The surface this binder covers on YmcA, a cell fate regulator from Bacillaceae, is built from helices and mixes hydrophobic side chains with charged and polar ones. The binder is a 73-residue miniprotein.

Target: MTYTKEQIIEKALELADMISNTEEVSFYKKAEEKINGHEKVQGLIAEIKKHQKEAVNLQHYRKHEALKQVEEKIDRLMNEVDEIPLVKEFKQSQTEVNDLLQMIASTISDTVTNKITNSNN

Starting binder: SRSPESRLARAVIRKYAIWRAFFPPPSPEGQELFLRAEDALENGEEDDEPILRFLAAQPTEVRLTFGLLALIS

Backbone model:
Amino acid sequence: MTYTKEQIIEKALELADMISNTEEVSFYKKAEEKINGHEKVQGLIAEIKKHQKEAVNLQHYRKHEALKQVEEKIDRLMNEVDEIPLVKEFKQSQTEVNDLLQMIASTISDTVTNKITNSNN
Amino acid sequence: SRSPESRLARAVIRKYAIWRAFFPPPSPEGQELFLRAEDALENGEEDDEPILRFLAAQPTEVRLTFGLLALIS
Repeated sequence: MTYTKEQIIEKALELADMISNTEEVSFYKKAEEKINGHEKVQGLIAEIKKHQKEAVNLQHYRKHEALKQVEEKIDRLMNEVDEIPLVKEFKQSQTEVNDLLQMIASTISDTVTNKITNSNN
Repeated sequence: SRSPESRLARAVIRKYAIWRAFFPPPSPEGQELFLRAEDALENGEEDDEPILRFLAAQPTEVRLTFGLLALIS
């Protein structure tokens, strides 16, 4: 039995819709909205990004002592953001969704690979 | 106007940016590629090269996972 590309894409879209309606993904989307609207978290992320850009520049110019000081600043900012309860909630939800999506992707990949190997036998 | 492939690639970077903000960077080289790609998005650059270069450097598992995440959003 042979399936068209259009039939395969239709099934993929059905799967994406099912995944979108899981409790895990619904919770992740709500947590993401809260993170995106949280002024303190967004301010800390922007500050971390600023120093990460500075660190890249210092590494290019081989300013190792200054680089170490900037990396320590980044570490302190990361620790500060990690103490925020909303950030802990988001990291847990992101981990759960990412684990689910990685399992789905691996299952599909492994199944297709197994069927190719068995057919060649 | 942007191709569907370009739009998906940019959506993946946005989801990756959220993920990376809360986890340590993978490597100095990976961090530099990511920051350049994010700057291209923020500056509205039409050239996809920084975006595609970052994605090409990621493991296949990472590309698939964030691709799915971008599509279900």

Every structure and outcome here is a computed prediction, untested at the bench. Each candidate adds mutations to the incumbent, the best binder so far, and is compared with it.

## Candidate 1

Could Glu42Asp with Ser73Met boost predicted binding?

Result: No, the pair is predicted to reduce binding. Glu42, in the binder's second helix, forms a salt bridge with target Lys49, while Ser73 only grazes target Lys29. The shorter aspartate may not reach its partner, but the candidate has no reliable pose to check.

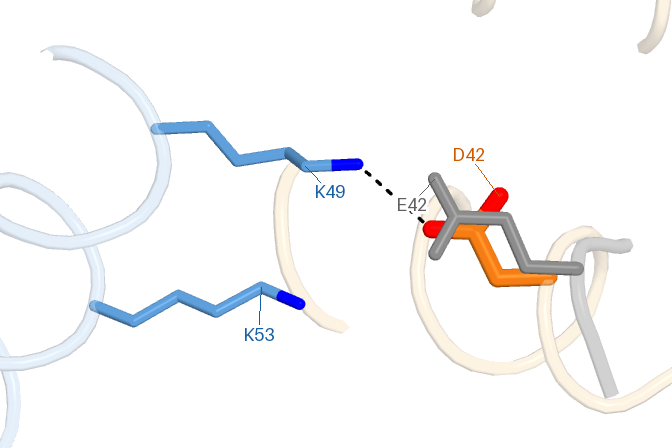
Glu42Asp near target Lys49 and Lys53, with the old side chain gray, the new one orange and target residues blue. In every panel, a dashed line is a polar contact in that particular model; the text follows the consensus of the predictions, so the two can differ.

## Candidate 2

Do Ile18Asn and Arg20Gln help or hurt?

Result: They are predicted to hurt. In the first helix, Ile18 rests against target Phe90 and Arg20 brushes target Gln52. Asparagine may cover the ring poorly, though the new placement is too uncertain to tell.

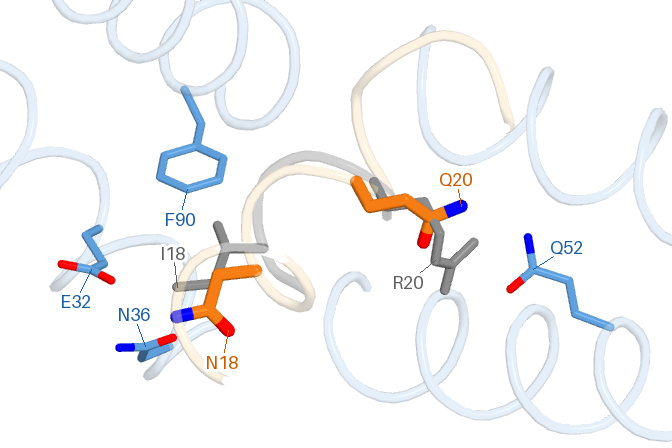
Ile18Asn and Arg20Gln with target Glu32, Asn36, Gln52 and Phe90.

## Candidate 3

Does Ile18Gln with Glu32Arg favour binding or disfavour it?

Result: It favours predicted binding, and both mutations carry forward. Gln18 keeps the contact with target Phe90 and adds hydrogen bonds to target Tyr28 and Glu32, plausibly suiting a site that is part oily, part polar. Binder Arg32 still touches target Val56 but gives up the glutamate's hydrogen bond to target His60.

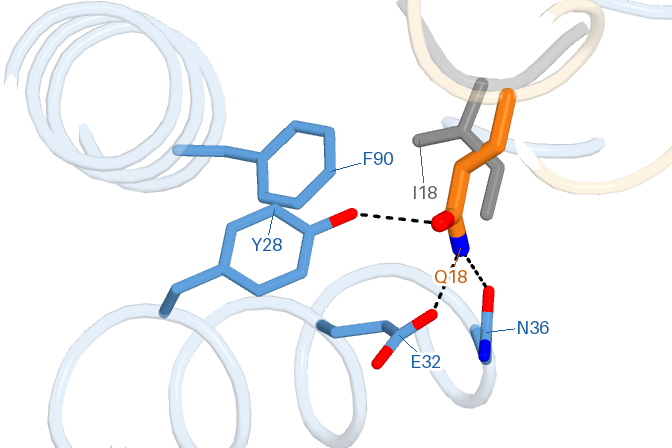
Ile18Gln with target Tyr28, Glu32, Asn36 and Phe90.

## Candidate 4

Assume Lys15Gln and Pro25Ser are introduced. Is binding predicted to drop?

Result: Yes, it is predicted to drop. Position 15 trades a salt bridge with target Glu32 for a hydrogen bond to target Tyr28, perhaps a poor exchange. In the loop, serine loses proline's faint contact with target Gln52 and may add flexibility.

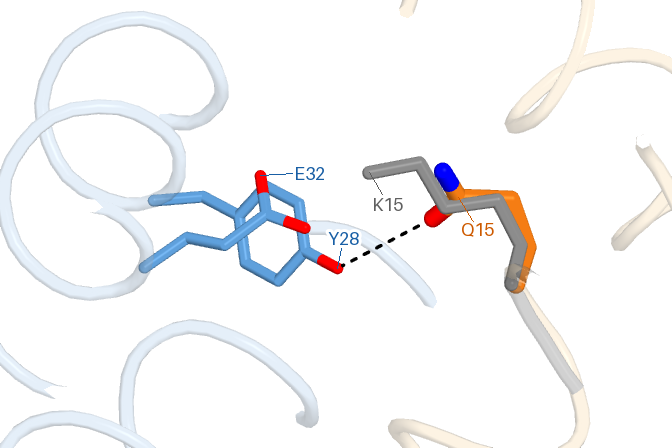
Lys15Gln with target Tyr28 and Glu32.

## Candidate 5

Trp19Phe with Pro28Gly: good idea or bad idea?

Result: Bad idea; modelled binding drops. Trp19 spans target Tyr28, Gln94 and Asn98, whereas the smaller phenylalanine settles against target Glu32 and Phe90. Gly28 loses proline's contact with target Gln59. Less surface covered at both sites could explain the decline.

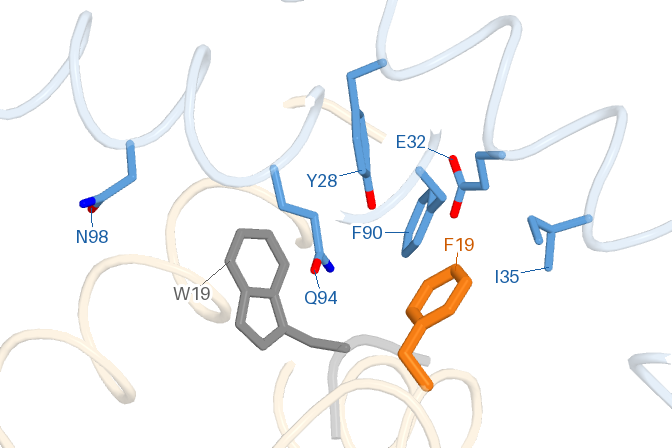
Trp19Phe with target Tyr28, Glu32, Phe90, Gln94 and Asn98.

## Candidate 6

Could Gln18Met with Glu38Gly strengthen predicted binding?

Result: No, binding is expected to weaken. Methionine retains target Phe90 and gains a backbone hydrogen bond to target Gln94, but loses both of glutamine's hydrogen bonds. Glycine removes the salt bridge to target Lys49. Either polar loss could matter.

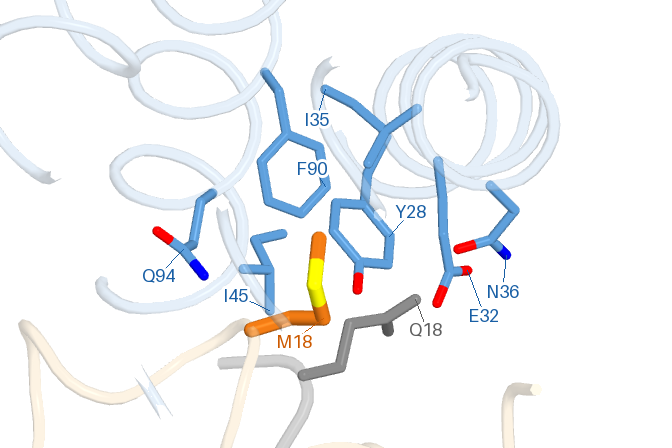
Gln18Met with target Tyr28, Glu32, Phe90 and Gln94.

## Candidate 7

Do Phe22His and Leu68Gln help or hurt?

Result: They hurt predicted binding badly. Phe22 fills a hydrophobic pocket including target Ile35, Ile45, Val81 and Phe90, and Leu68, in the fourth helix, meets target Leu101. No dependable pose emerges; burying polar groups at these oily sites is probably costly.

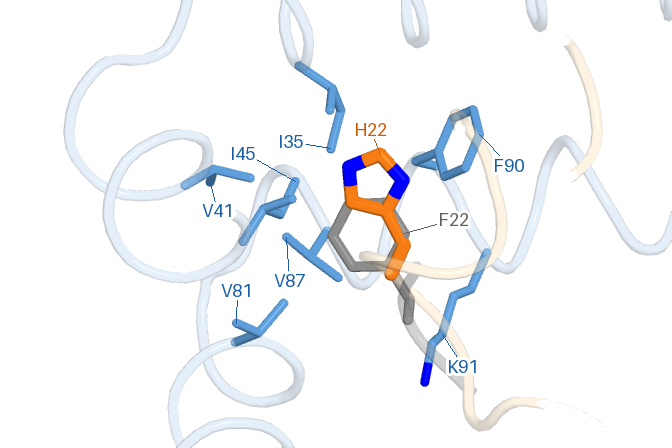
Phe22His with target Ile35, Val41, Ile45, Val81, Val87 and Phe90.

## Candidate 8

Does Trp19His with Glu42Tyr favour binding or disfavour it?

Result: It strongly disfavours predicted binding. Histidine offers less surface than the tryptophan lying across target Tyr28, Gln94 and Asn98, and tyrosine cannot form a salt bridge with target Lys49. With the pose unresolved, both explanations remain tentative.

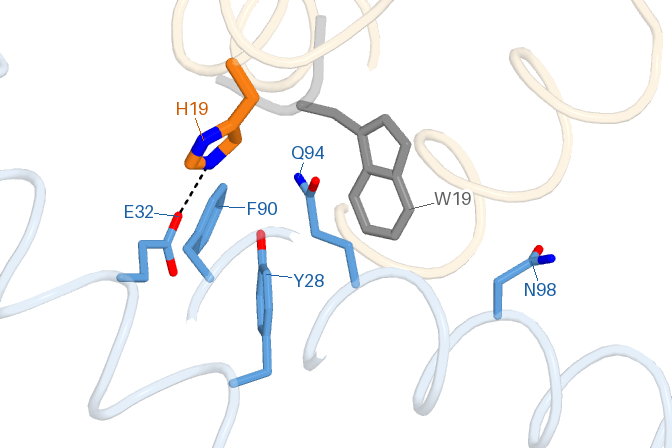
Trp19His with target Tyr28, Gln94 and Asn98.

## Candidate 9

Suppose we introduce Gln18Thr and Phe23Asn. Is binding expected to fall?

Result: Yes, it is predicted to fall. Threonine keeps target Phe90 but seems too short to hydrogen-bond with target Tyr28 and Glu32. In the loop, Phe23 leans on target Lys91, which asparagine hardly reaches.

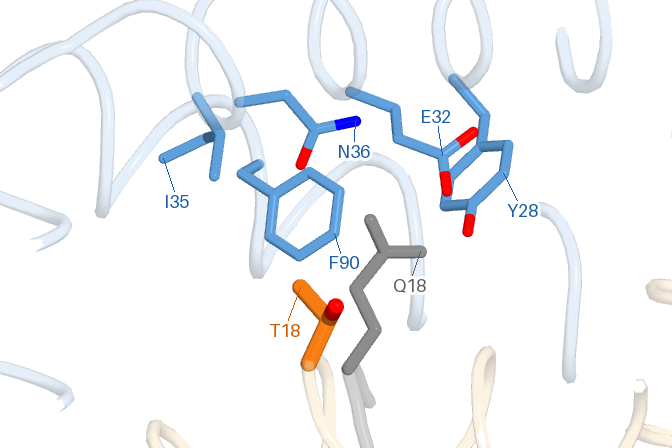
Gln18Thr with target Tyr28, Glu32 and Phe90.

## Candidate 10

Phe22Ile with Phe23Ile: good idea or bad idea?

Result: Neither, really; predicted binding holds about steady, and the incumbent stays. Ile22 fills less of the pocket but keeps target Val81 and Phe90, while Ile23 moves from target Lys91 to Gln94. The binder shifts, its Trp19 leaving target Gln94 and Asn98 to hydrogen-bond with target Glu32. Gains and losses may cancel.

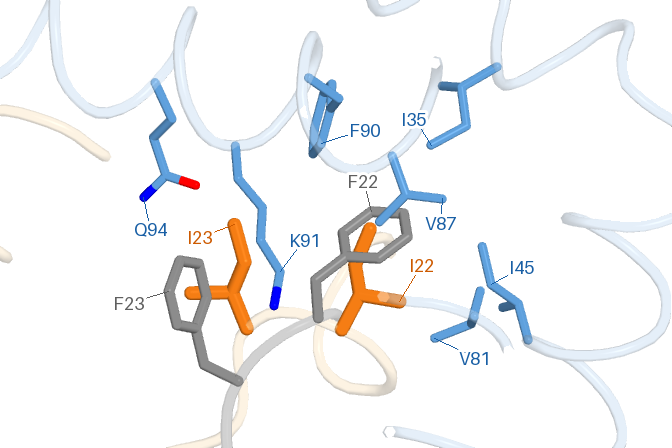
Phe22Ile and Phe23Ile with target Val81, Phe90, Lys91 and Gln94.

## Candidate 11

Could Gln18Gly with Leu69Ile boost predicted binding?

Result: No, the pair is predicted to reduce binding sharply. Glycine removes the side chain bonded to target Tyr28 and Glu32 and may loosen the helix. Isoleucine's branching could fit poorly where Leu69 meets target Tyr28 and Leu101. No trustworthy pose tests either idea.

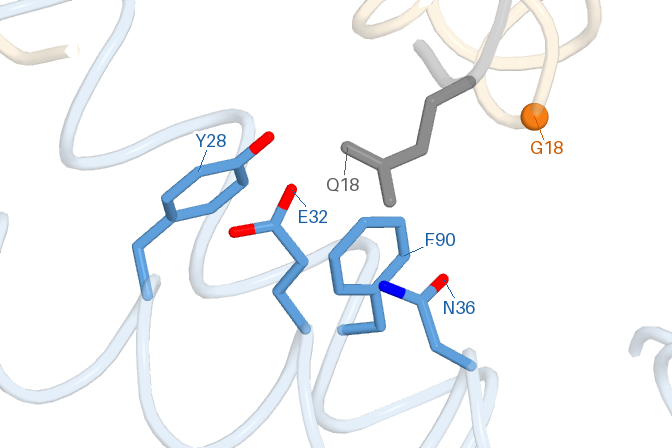
Gln18Gly, laid onto the incumbent's pose, with target Tyr28, Glu32 and Phe90.

## Candidate 12

Do Glu38Ala and Ile72Val help or hurt?

Result: They are expected to hurt a great deal. Alanine cannot keep the salt bridge to target Lys49, and valine may underfill the patch Ile72 covers at target Ala16, Ile19 and Val25. The new contacts cannot be placed reliably.

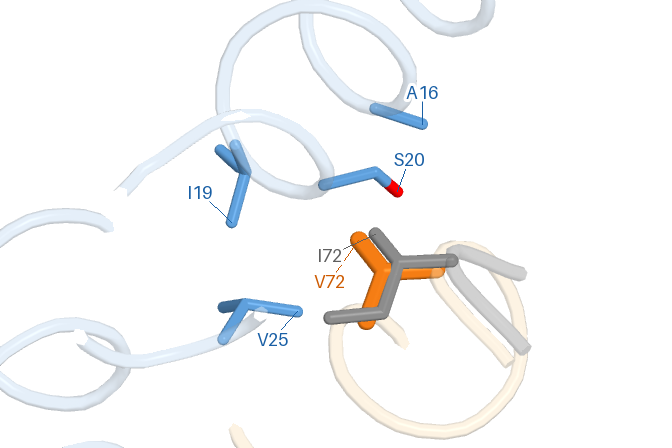
Ile72Val with target Ala16, Ile19, Ser20 and Val25.

## Candidate 13

Does Phe22Leu with Gln31Leu favour binding or disfavour it?

Result: It strongly favours predicted binding, and this becomes the incumbent. Leu22 touches less of the pocket than phenylalanine but holds target Ile45, Val81 and Phe90. Leu31 replaces a hydrogen bond to target Gln52 with packing against that residue and target Val56.

The binder shifts, its Ala17 backbone bonding to target Lys49 and its Trp19 to target Glu32. Candidate 10 makes those same bonds without improving, so the leucines' packing is the likelier explanation.

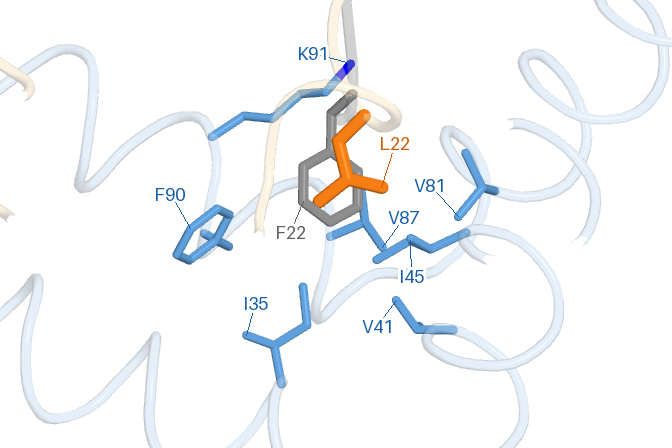
Phe22Leu with target Ile35, Ile45, Val81, Phe90 and Lys91.

## Candidate 14

Assume Glu38Asp and Glu61Asp are introduced. Is binding predicted to drop?

Result: Yes, it is predicted to drop steeply. Glu38 now only skims target Lys53, and aspartate loses even that. Asp61 preserves contact with target Gln102 and adds a backbone hydrogen bond to target Asn98. These small changes do not explain so large a fall.

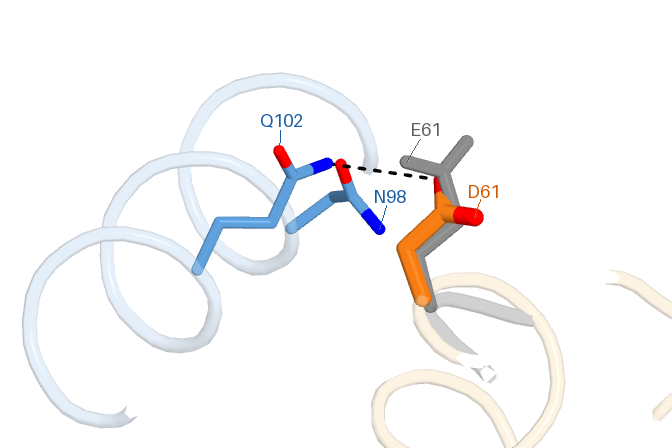
Glu61Asp with target Asn98 and Gln102.

## Candidate 15

Glu38His with Phe66Tyr: good idea or bad idea?

Result: Bad idea; computed binding plunges. The old side chains only graze target Lys53 and Gln94, respectively, and the new ones make no lasting contact. The binder shifts, parting its Leu69 from target Gln94 and its Ile72 from target Tyr28, so the damage may be indirect.

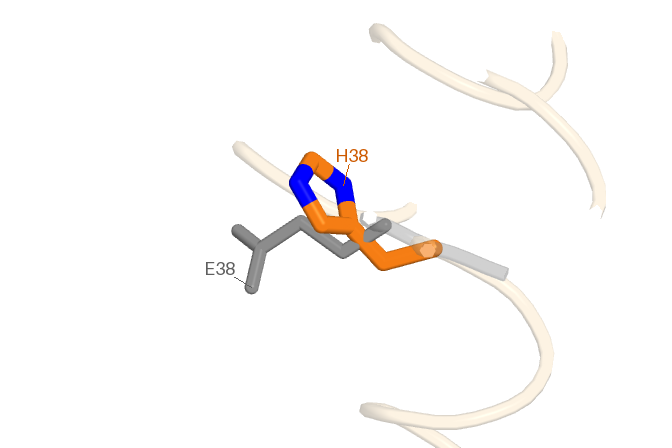
Glu38His, with the old binder laid onto the new pose and no target residue close enough to draw.

## Candidate 16

Could Gln18Tyr with Leu31Gln strengthen predicted binding?

Result: No, modelled binding weakens greatly. Tyrosine keeps the hydrogen bond Gln18 now makes to target Asn36, but neighbouring binder Trp19 loses target Asn36 and Ile45, possibly through crowding. Restoring Gln31 nearly abolishes packing against target Gln52 and Val56. This supports a role for Leu31 without isolating it.

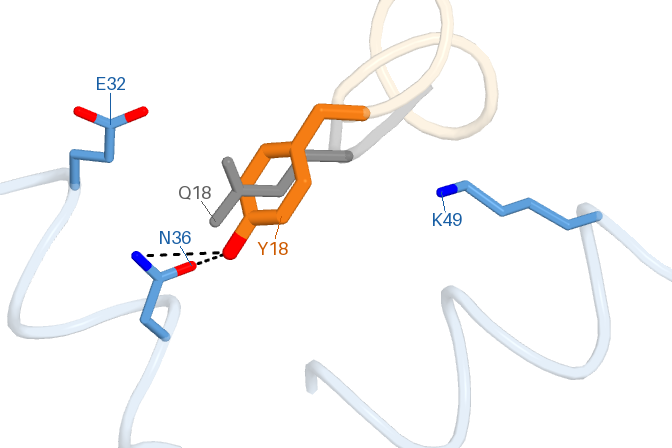
Gln18Tyr with target Glu32, Asn36 and Lys49.

## Candidate 17

Do Arg20Tyr and Pro28Leu help or hurt?

Result: They are predicted to help, and both are kept. Tyr20 swaps arginine's hydrogen bond to target Gln52 for packing along target Lys49 and Gln52. Leu28 lies against target Gln59 and Leu67, where proline only brushed Gln59. The added nonpolar contact plausibly outweighs the losses, which include binder Gln18's bond to target Asn36.

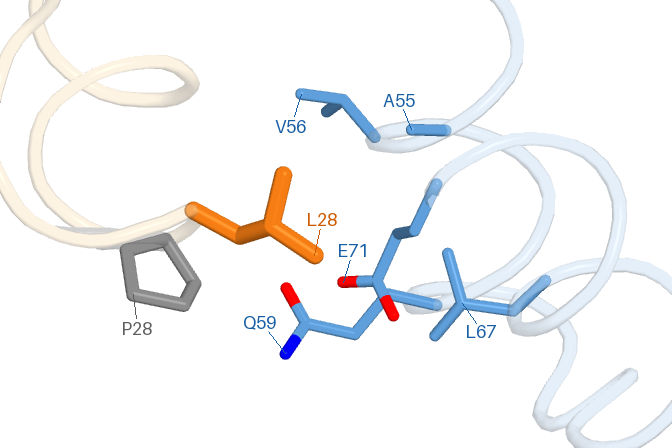
Pro28Leu with target Val56, Gln59 and Leu67.

## What the target wants

Candidate 17 is the best overall, with a confidently modelled interface and far better predicted binding than the start. It carries Ile18Gln, Arg20Tyr, Phe22Leu, Pro28Leu, Gln31Leu and Glu32Arg.

Final binder: SRSPESRLARAVIRKYAQWYALFPPPSLEGLRLFLRAEDALENGEEDDEPILRFLAAQPTEVRLTFGLLALIS

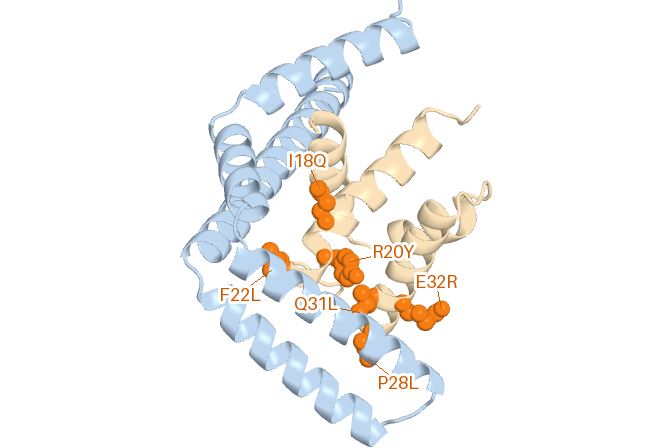
The final complex, with the target pale blue, the binder pale orange and side chains differing from the start as orange spheres.

Because the mutations come in pairs, each preference is an inference. In and just after the first helix, the predictions favour leucine at 22 for the pocket of target Ile45, Val81 and Phe90, with aromatics at 19, 20 and 23. They also favour Lys15 opposite target Glu32, and glutamine at 18, although it ends without a steady contact.

In the second helix, they favour leucines at 28 and 31 along the target's Gln52 to Leu67 stretch. In the fourth, Leu68, Leu69 and Ile72 cover target Ile19, Tyr28, Leu101 and their neighbours.

The predictions argue against polar replacements at 22, 31 and 68, smaller side chains at 19 and 72, and glycine at the interface. They also counsel keeping Glu38 and Glu42: every candidate replacing either fares worse, though neither holds a salt bridge in the final model.